Mutating a nanobody against RusA

The starting design is a 119-residue nanobody modelled against the crossover junction endodeoxyribonuclease RusA from Nocardiopsaceae. Nothing here is measured at the bench: structures and outcomes alike are computed predictions.

Target sequence: MTTPTTGRTVIVTLPPKLPLLSSNQRPHWATKARRTRLIRDTAAWTTRALREAPMQRAVVTAVVHPKTNRQFDPDNYHPTAKAALDGVVDAGLLPDDDKRHVIRTSYEAGPKTPEGWRFELRIEEVA

Starting nanobody: EVQLVESGGGVVQPGGSLRLSCAASGSVTLGHFAYWYRQAAGIERELIATILYDGIPKYVDSVKGRFTISRDNSENTMYLQMNSLRAEDTGLYYCAAIGIEGDELVKYWGQGTLVTVSS

Numbering runs sequentially along each chain, not by an antibody scheme. The binder's CDR3 lies along a target helix: Ile98 and Lys107 rest on Trp45, Ile100 on Leu38 and the loop residue Leu18, and Leu105 on Leu38 and Asp41, while Asp103 forms a salt bridge with Arg34. In CDR1, Phe33 meets target Pro15, Thr42 and Thr46. In CDR2, Tyr53 lies against target Thr13, Pro16 and Arg118, hydrogen bonding to the last. This design begins as the current lead. Every mutation is in the binder, and each mutant is built on the current lead and compared with it.

Ile98Arg is predicted to render the binder less sticky toward the target. Isoleucine offers a nonpolar surface to target Trp45, which a flexible, charged arginine probably matches poorly. The mutant cannot be placed reliably, so its contacts are unknown.

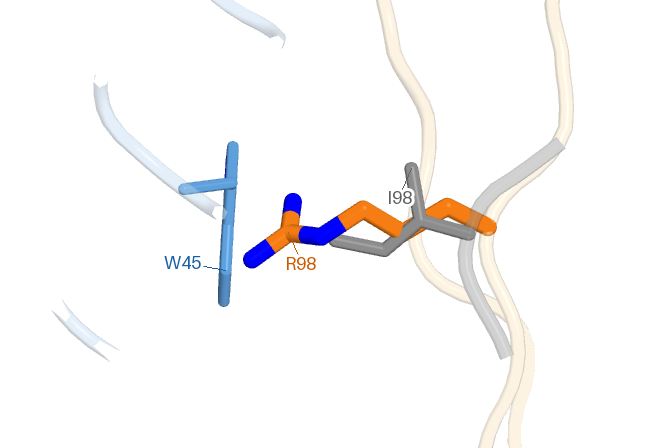
Ile98Arg laid onto the earlier pose beside target Trp45, with the old side chain gray, the new one orange and the target blue. In every panel, a dashed line is a polar contact in that particular model; the text follows the consensus of the predictions, so the two can differ.

When Tyr53His/Ile98Leu/Asp103Glu is introduced, the modelled complex is about as tight as before. His53 keeps target Thr13 and the Arg118 hydrogen bond but loses Pro16, Leu98 stays on Trp45, and the longer Glu103 pairs with both Arg34 and Arg35. Binder Phe33 also picks up target Leu14. Each swap preserves much of the original chemistry, and none is carried forward here.

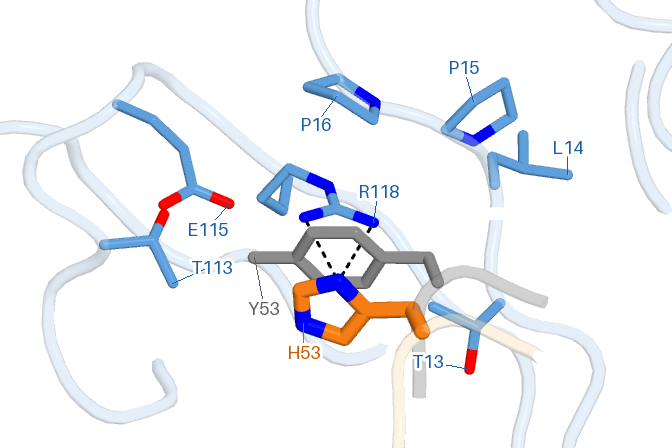
Tyr53His near target Thr13, Pro16 and Arg118.

Honestly, the Leu105Asp mutant looks like a step backward in the prediction. No dependable pose emerges, but aspartate would take hydrophobic cover from target Leu38 and put a negative charge beside Asp41.

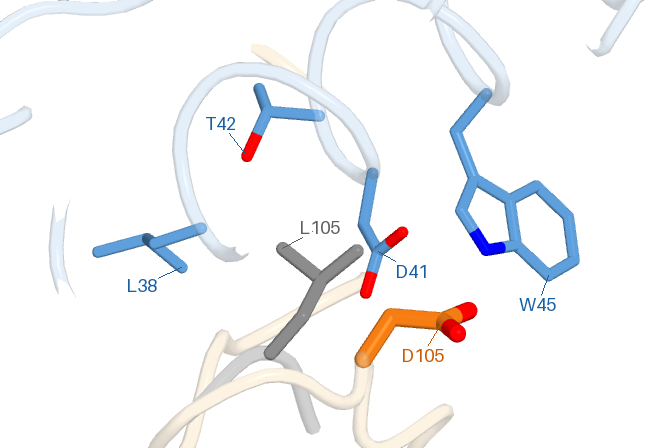
Leu105Asp laid onto the earlier pose, near target Leu38 and Asp41.

For the Leu52Trp/Ile100Asn/Leu105Lys variant, predicted affinity declines. Leu52 only grazes target Thr46, Ala49 and Leu50, where tryptophan adds much bulk, and the other two mutations make both partners of target Leu38 polar. The binding mode is uncertain, and any of the three could be responsible.

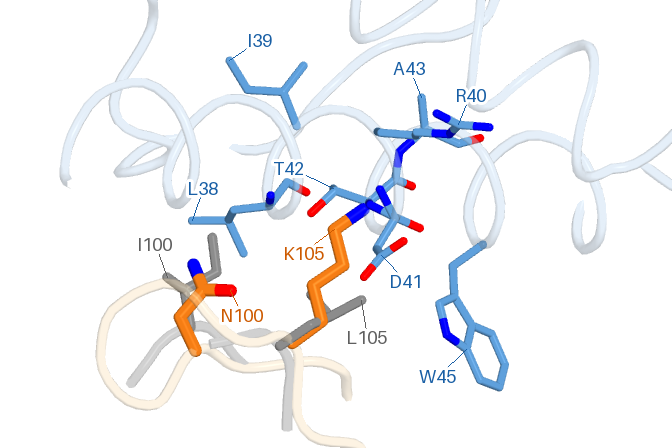
Leu105Lys and Ile100Asn laid onto the earlier pose, with target Leu38, Asp41 and Trp45.

Tyr53Gln makes the binder less sticky in the model. Glutamine can still hydrogen bond, so the likely loss is the flat ring against target Thr13, Pro16 and Arg118, though there is no trustworthy pose to confirm it.

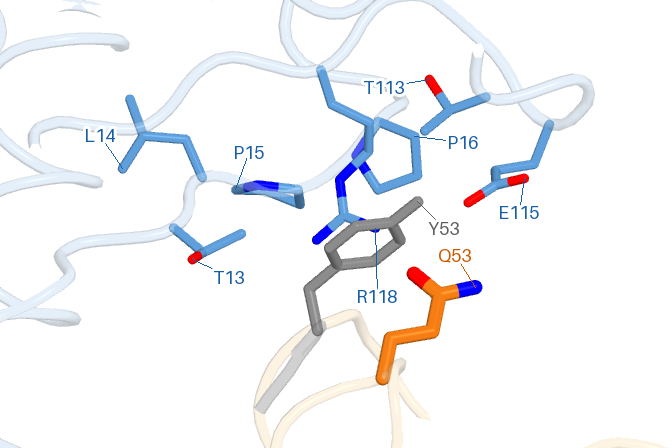
Tyr53Gln with target Thr13, Pro16 and Arg118.

With Ile98Tyr/Ile100Leu/Leu105Phe introduced, the complex is predicted to be weaker. Two aromatic rings and a differently branched side chain may fit poorly over target Trp45 and Leu38. The new contacts are unresolved, and the three effects cannot be separated.

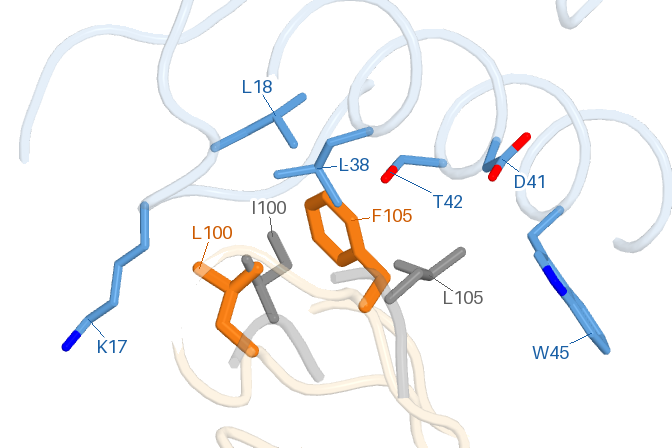
Leu105Phe and Ile100Leu laid onto the earlier pose, with target Leu18, Leu38 and Asp41.

The Glu104Arg mutant looks like a wash for predicted binding. Either side chain merely brushes target Leu38, which may be why reversing the charge matters so little. Binder Ile100 loses its own contact with that leucine at no evident cost.

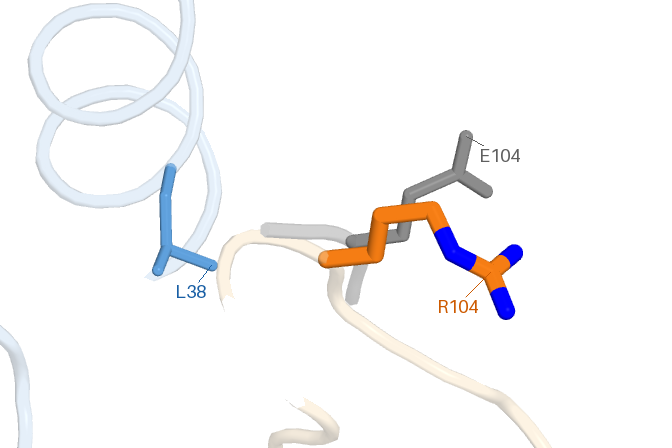
Glu104Arg beside target Leu38.

For the His32Phe variant, computed affinity holds steady. Phenylalanine settles onto target Pro15, which histidine hardly reaches. Aromatic rings generally suit proline, but this CDR1 contact alone does not displace the current lead.

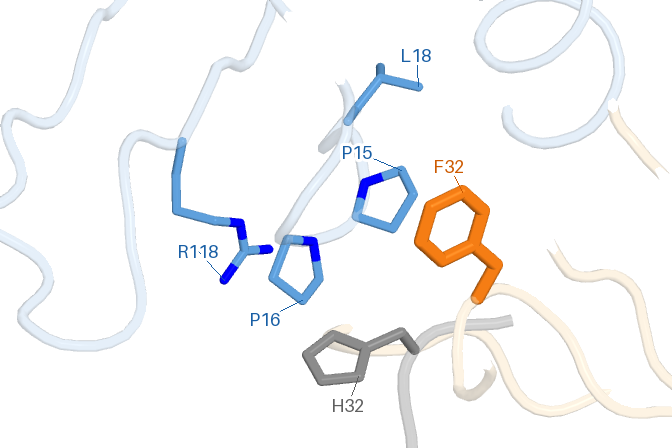
His32Phe near target Pro15, Pro16 and Leu18.

Tyr53His alone leaves the modelled binder no more or less sticky. The smaller ring keeps target Thr13 but gives up Pro16 and Arg118. Elsewhere, binder Tyr35 and Ile100 gain target Trp45 and Lys17, while Asp103 and Leu105 lose packing against Arg34 and Leu38. These shifts may offset one another.

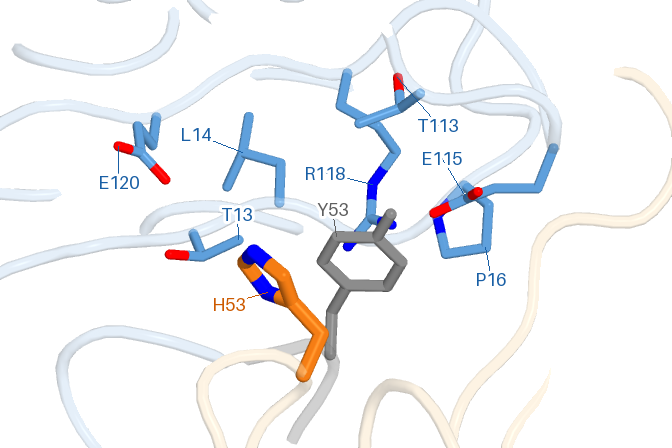
Tyr53His with target Thr13, Leu14, Pro16 and Arg118.

When His32Gly is introduced, the predicted complex is weaker. The light touch of histidine on target Pro15 does little to explain this, and the mutant has no reliable placement. Glycine may make CDR1 too flexible.

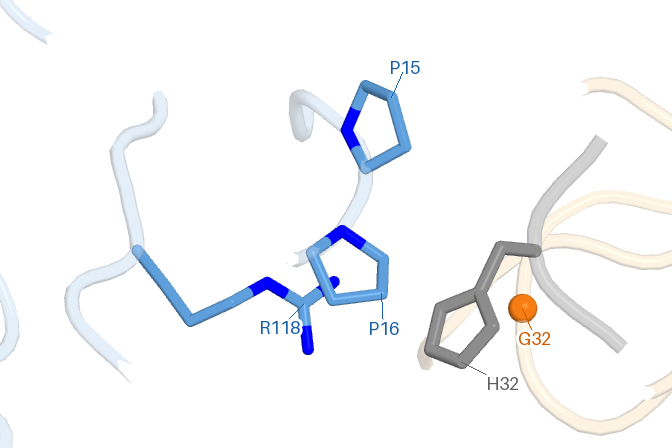
His32Gly near target Pro15, Pro16 and Arg118.

The Thr50Ile/Asp103Met/Leu105Phe mutant looks like a setback in the model. Thr50 scarcely meets target Ala49, methionine cannot keep the salt bridge to Arg34, and phenylalanine may crowd Leu38 and Asp41. With the pose undetermined, no single mutation can be blamed.

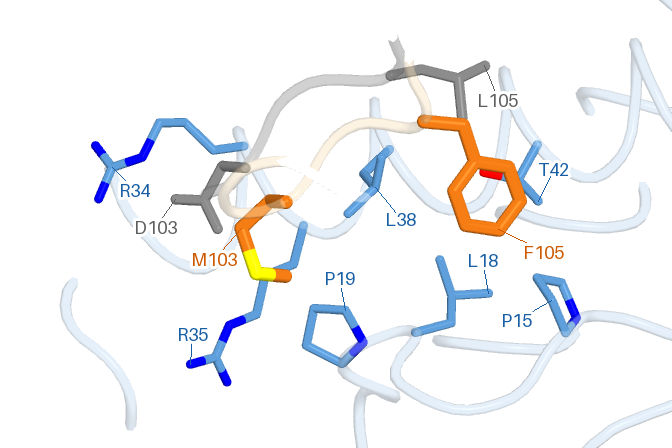
Leu105Phe and Asp103Met laid onto the earlier pose, with target Arg34, Arg35 and Leu38.

For the Tyr53Thr variant, expected affinity falls. Its contacts cannot be read with confidence, but threonine is probably too short to cover target Thr13, Pro16 and Arg118. Like glutamine, it lacks the ring that tyrosine and histidine share.

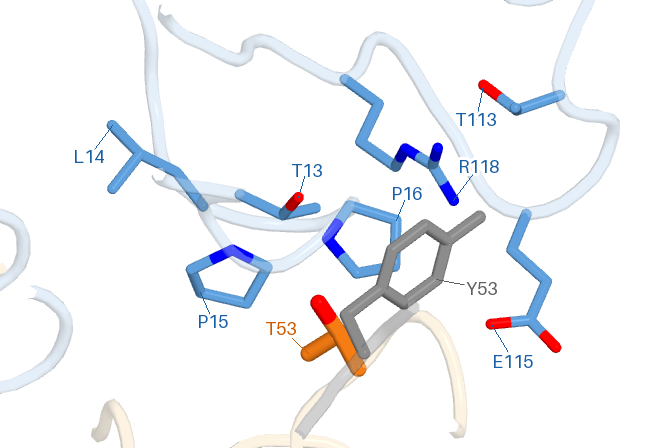
Tyr53Thr near target Thr13, Pro16 and Arg118.

Gly31Asp/His32Phe/Asp103Glu is predicted to render the binder stickier, and becomes the current lead. Asp31, like the glycine before it, makes no lasting target contact. Phe32 covers target Pro15 and Thr42. Glu103, one carbon longer than aspartate, forms salt bridges with both target Arg34 and Arg35 and touches Pro19. His32Phe is neutral alone, and Asp103Glu appears in a neutral combination, so the gain can be assigned only to the set.

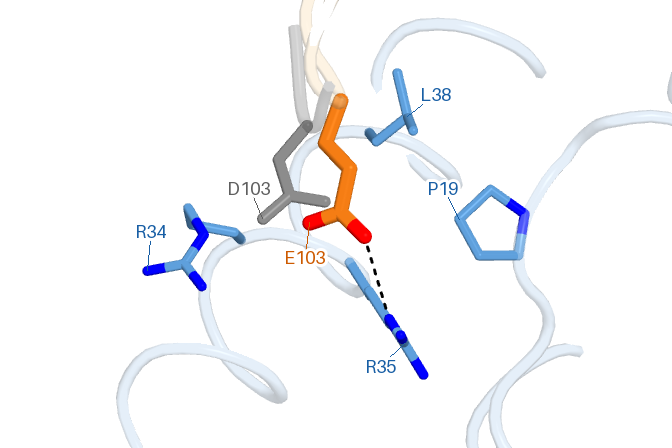
Asp103Glu with target Pro19, Arg34, Arg35 and Leu38.

When Phe33Ile is introduced, the modelled complex is far tighter, and the mutation is kept. In the preceding lead, Phe33 rests on target Trp45 and Thr46, whereas Ile33 sits on Trp45 and Ala49. Binder Phe32 now reaches Trp45 too, Leu52 meets Ala49, and Tyr59 gains a backbone hydrogen bond with target Arg51, although Tyr53 loses one to the backbone of target Leu14. The smaller, branched side chain plausibly lets its neighbours close in on the helix.

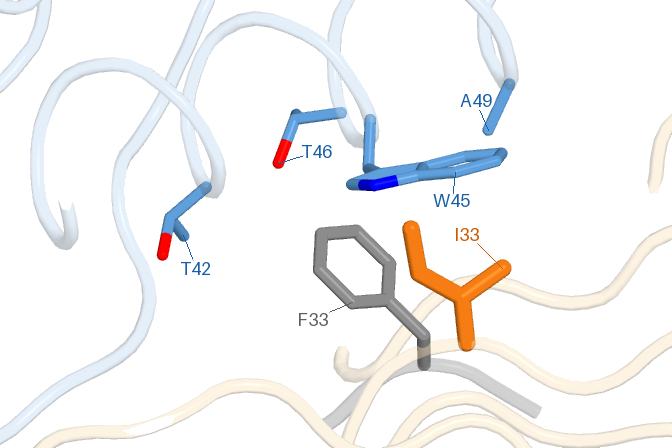
Phe33Ile with target Thr42, Trp45, Thr46 and Ala49.

Honestly, the Ile98Leu mutant looks like a wash in the prediction. Both isomers lie against target Trp45, suggesting that nonpolar bulk counts for more here than the branch point. Ile98 stays.

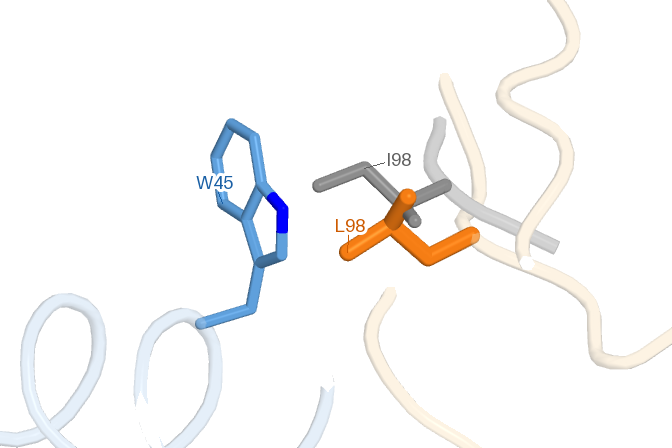
Ile98Leu beside target Trp45.

For the Tyr53His variant of the current lead, predicted affinity improves, and the mutation is carried forward. Both rings touch target Thr13 and Pro15 and hydrogen bond to the Thr13 backbone, but histidine trades Pro16 for Leu14. The same mutation is neutral in the starting design, so the intervening changes probably seat CDR2 where a smaller ring fits better.

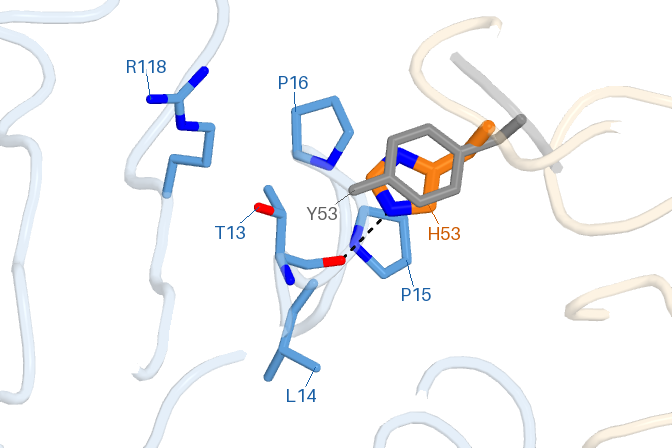
Tyr53His with target Thr13, Leu14, Pro15 and Pro16.

Asp54Thr leaves predicted stickiness about the same and is not kept. Threonine leans on target Thr13, which aspartate only skims, but binder His53 stops packing there. One contact seems simply to replace another.

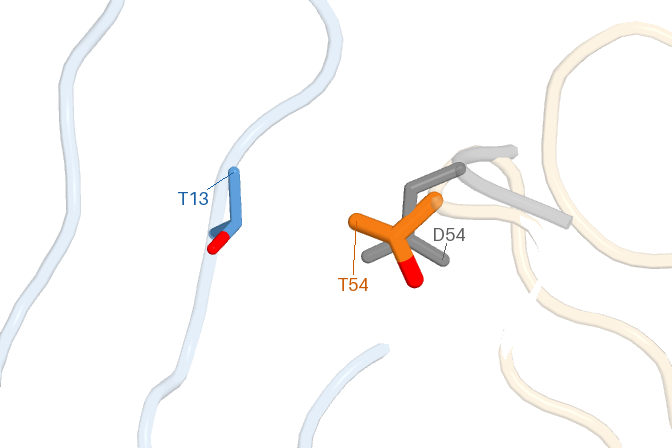
Asp54Thr beside target Thr13.

When Leu105Arg is introduced, the computed complex is far weaker. The packing on target Leu38 and Asp41 disappears, arginine finds no stable partner, and the binder adopts a different pose. Although a salt bridge to Asp41 might seem possible, both charges fare poorly at this position, which points to a need for leucine's nonpolar surface.

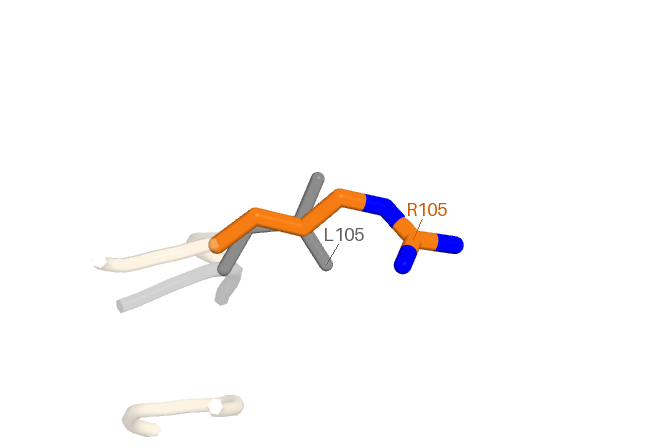
Leu105Arg with the old binder laid onto the new pose, and no target residue near enough to draw.

The best design overall is Gly31Asp/His32Phe/Phe33Ile/Tyr53His/Asp103Glu, with a confidently modelled interface and far better predicted binding than the start.

Final nanobody: EVQLVESGGGVVQPGGSLRLSCAASGSVTLDFIAYWYRQAAGIERELIATILHDGIPKYVDSVKGRFTISRDNSENTMYLQMNSLRAEDTGLYYCAAIGIEGEELVKYWGQGTLVTVSS

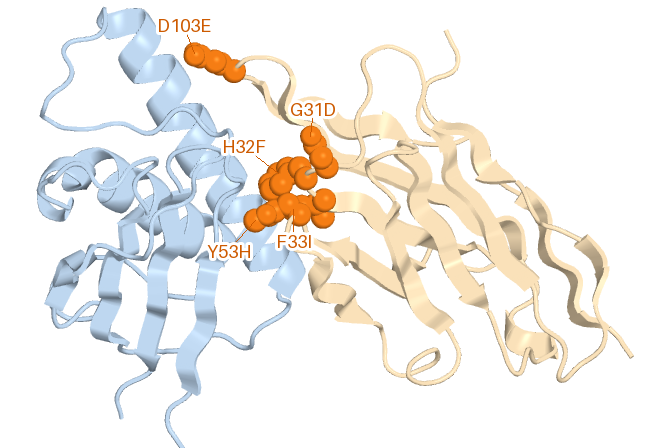
The final complex, with the target pale blue, the binder pale orange and the side chains that differ from the start as orange spheres.

The predictions favor a binder that covers the target helix with mostly medium-sized nonpolar side chains. Binder Phe32, Ile33 and Ile98 surround target Trp45, with Phe32 and Ile100 also meeting Pro15. Isoleucine in place of phenylalanine at 33 gives the largest predicted gain, and leucine serves about as well as isoleucine at 98. Binder Leu52 and Lys58 extend the contact to target Leu50, while Leu105 covers Leu38 and Asp41.

At the edges, the predictions favor an acid at binder position 103, where glutamate reaches both target Arg34 and Arg35, and a hydrogen-bonding ring at 53 beside target Thr13, preferably histidine once the other mutations are present. They disfavor charge at binder position 105, arginine at 98, glycine at 32 and loss of the ring at 53. Aromatics at 52, 98 and 105 are suspect, though tested only in combinations, while the changes tried at the peripheral positions 54 and 104 make little difference.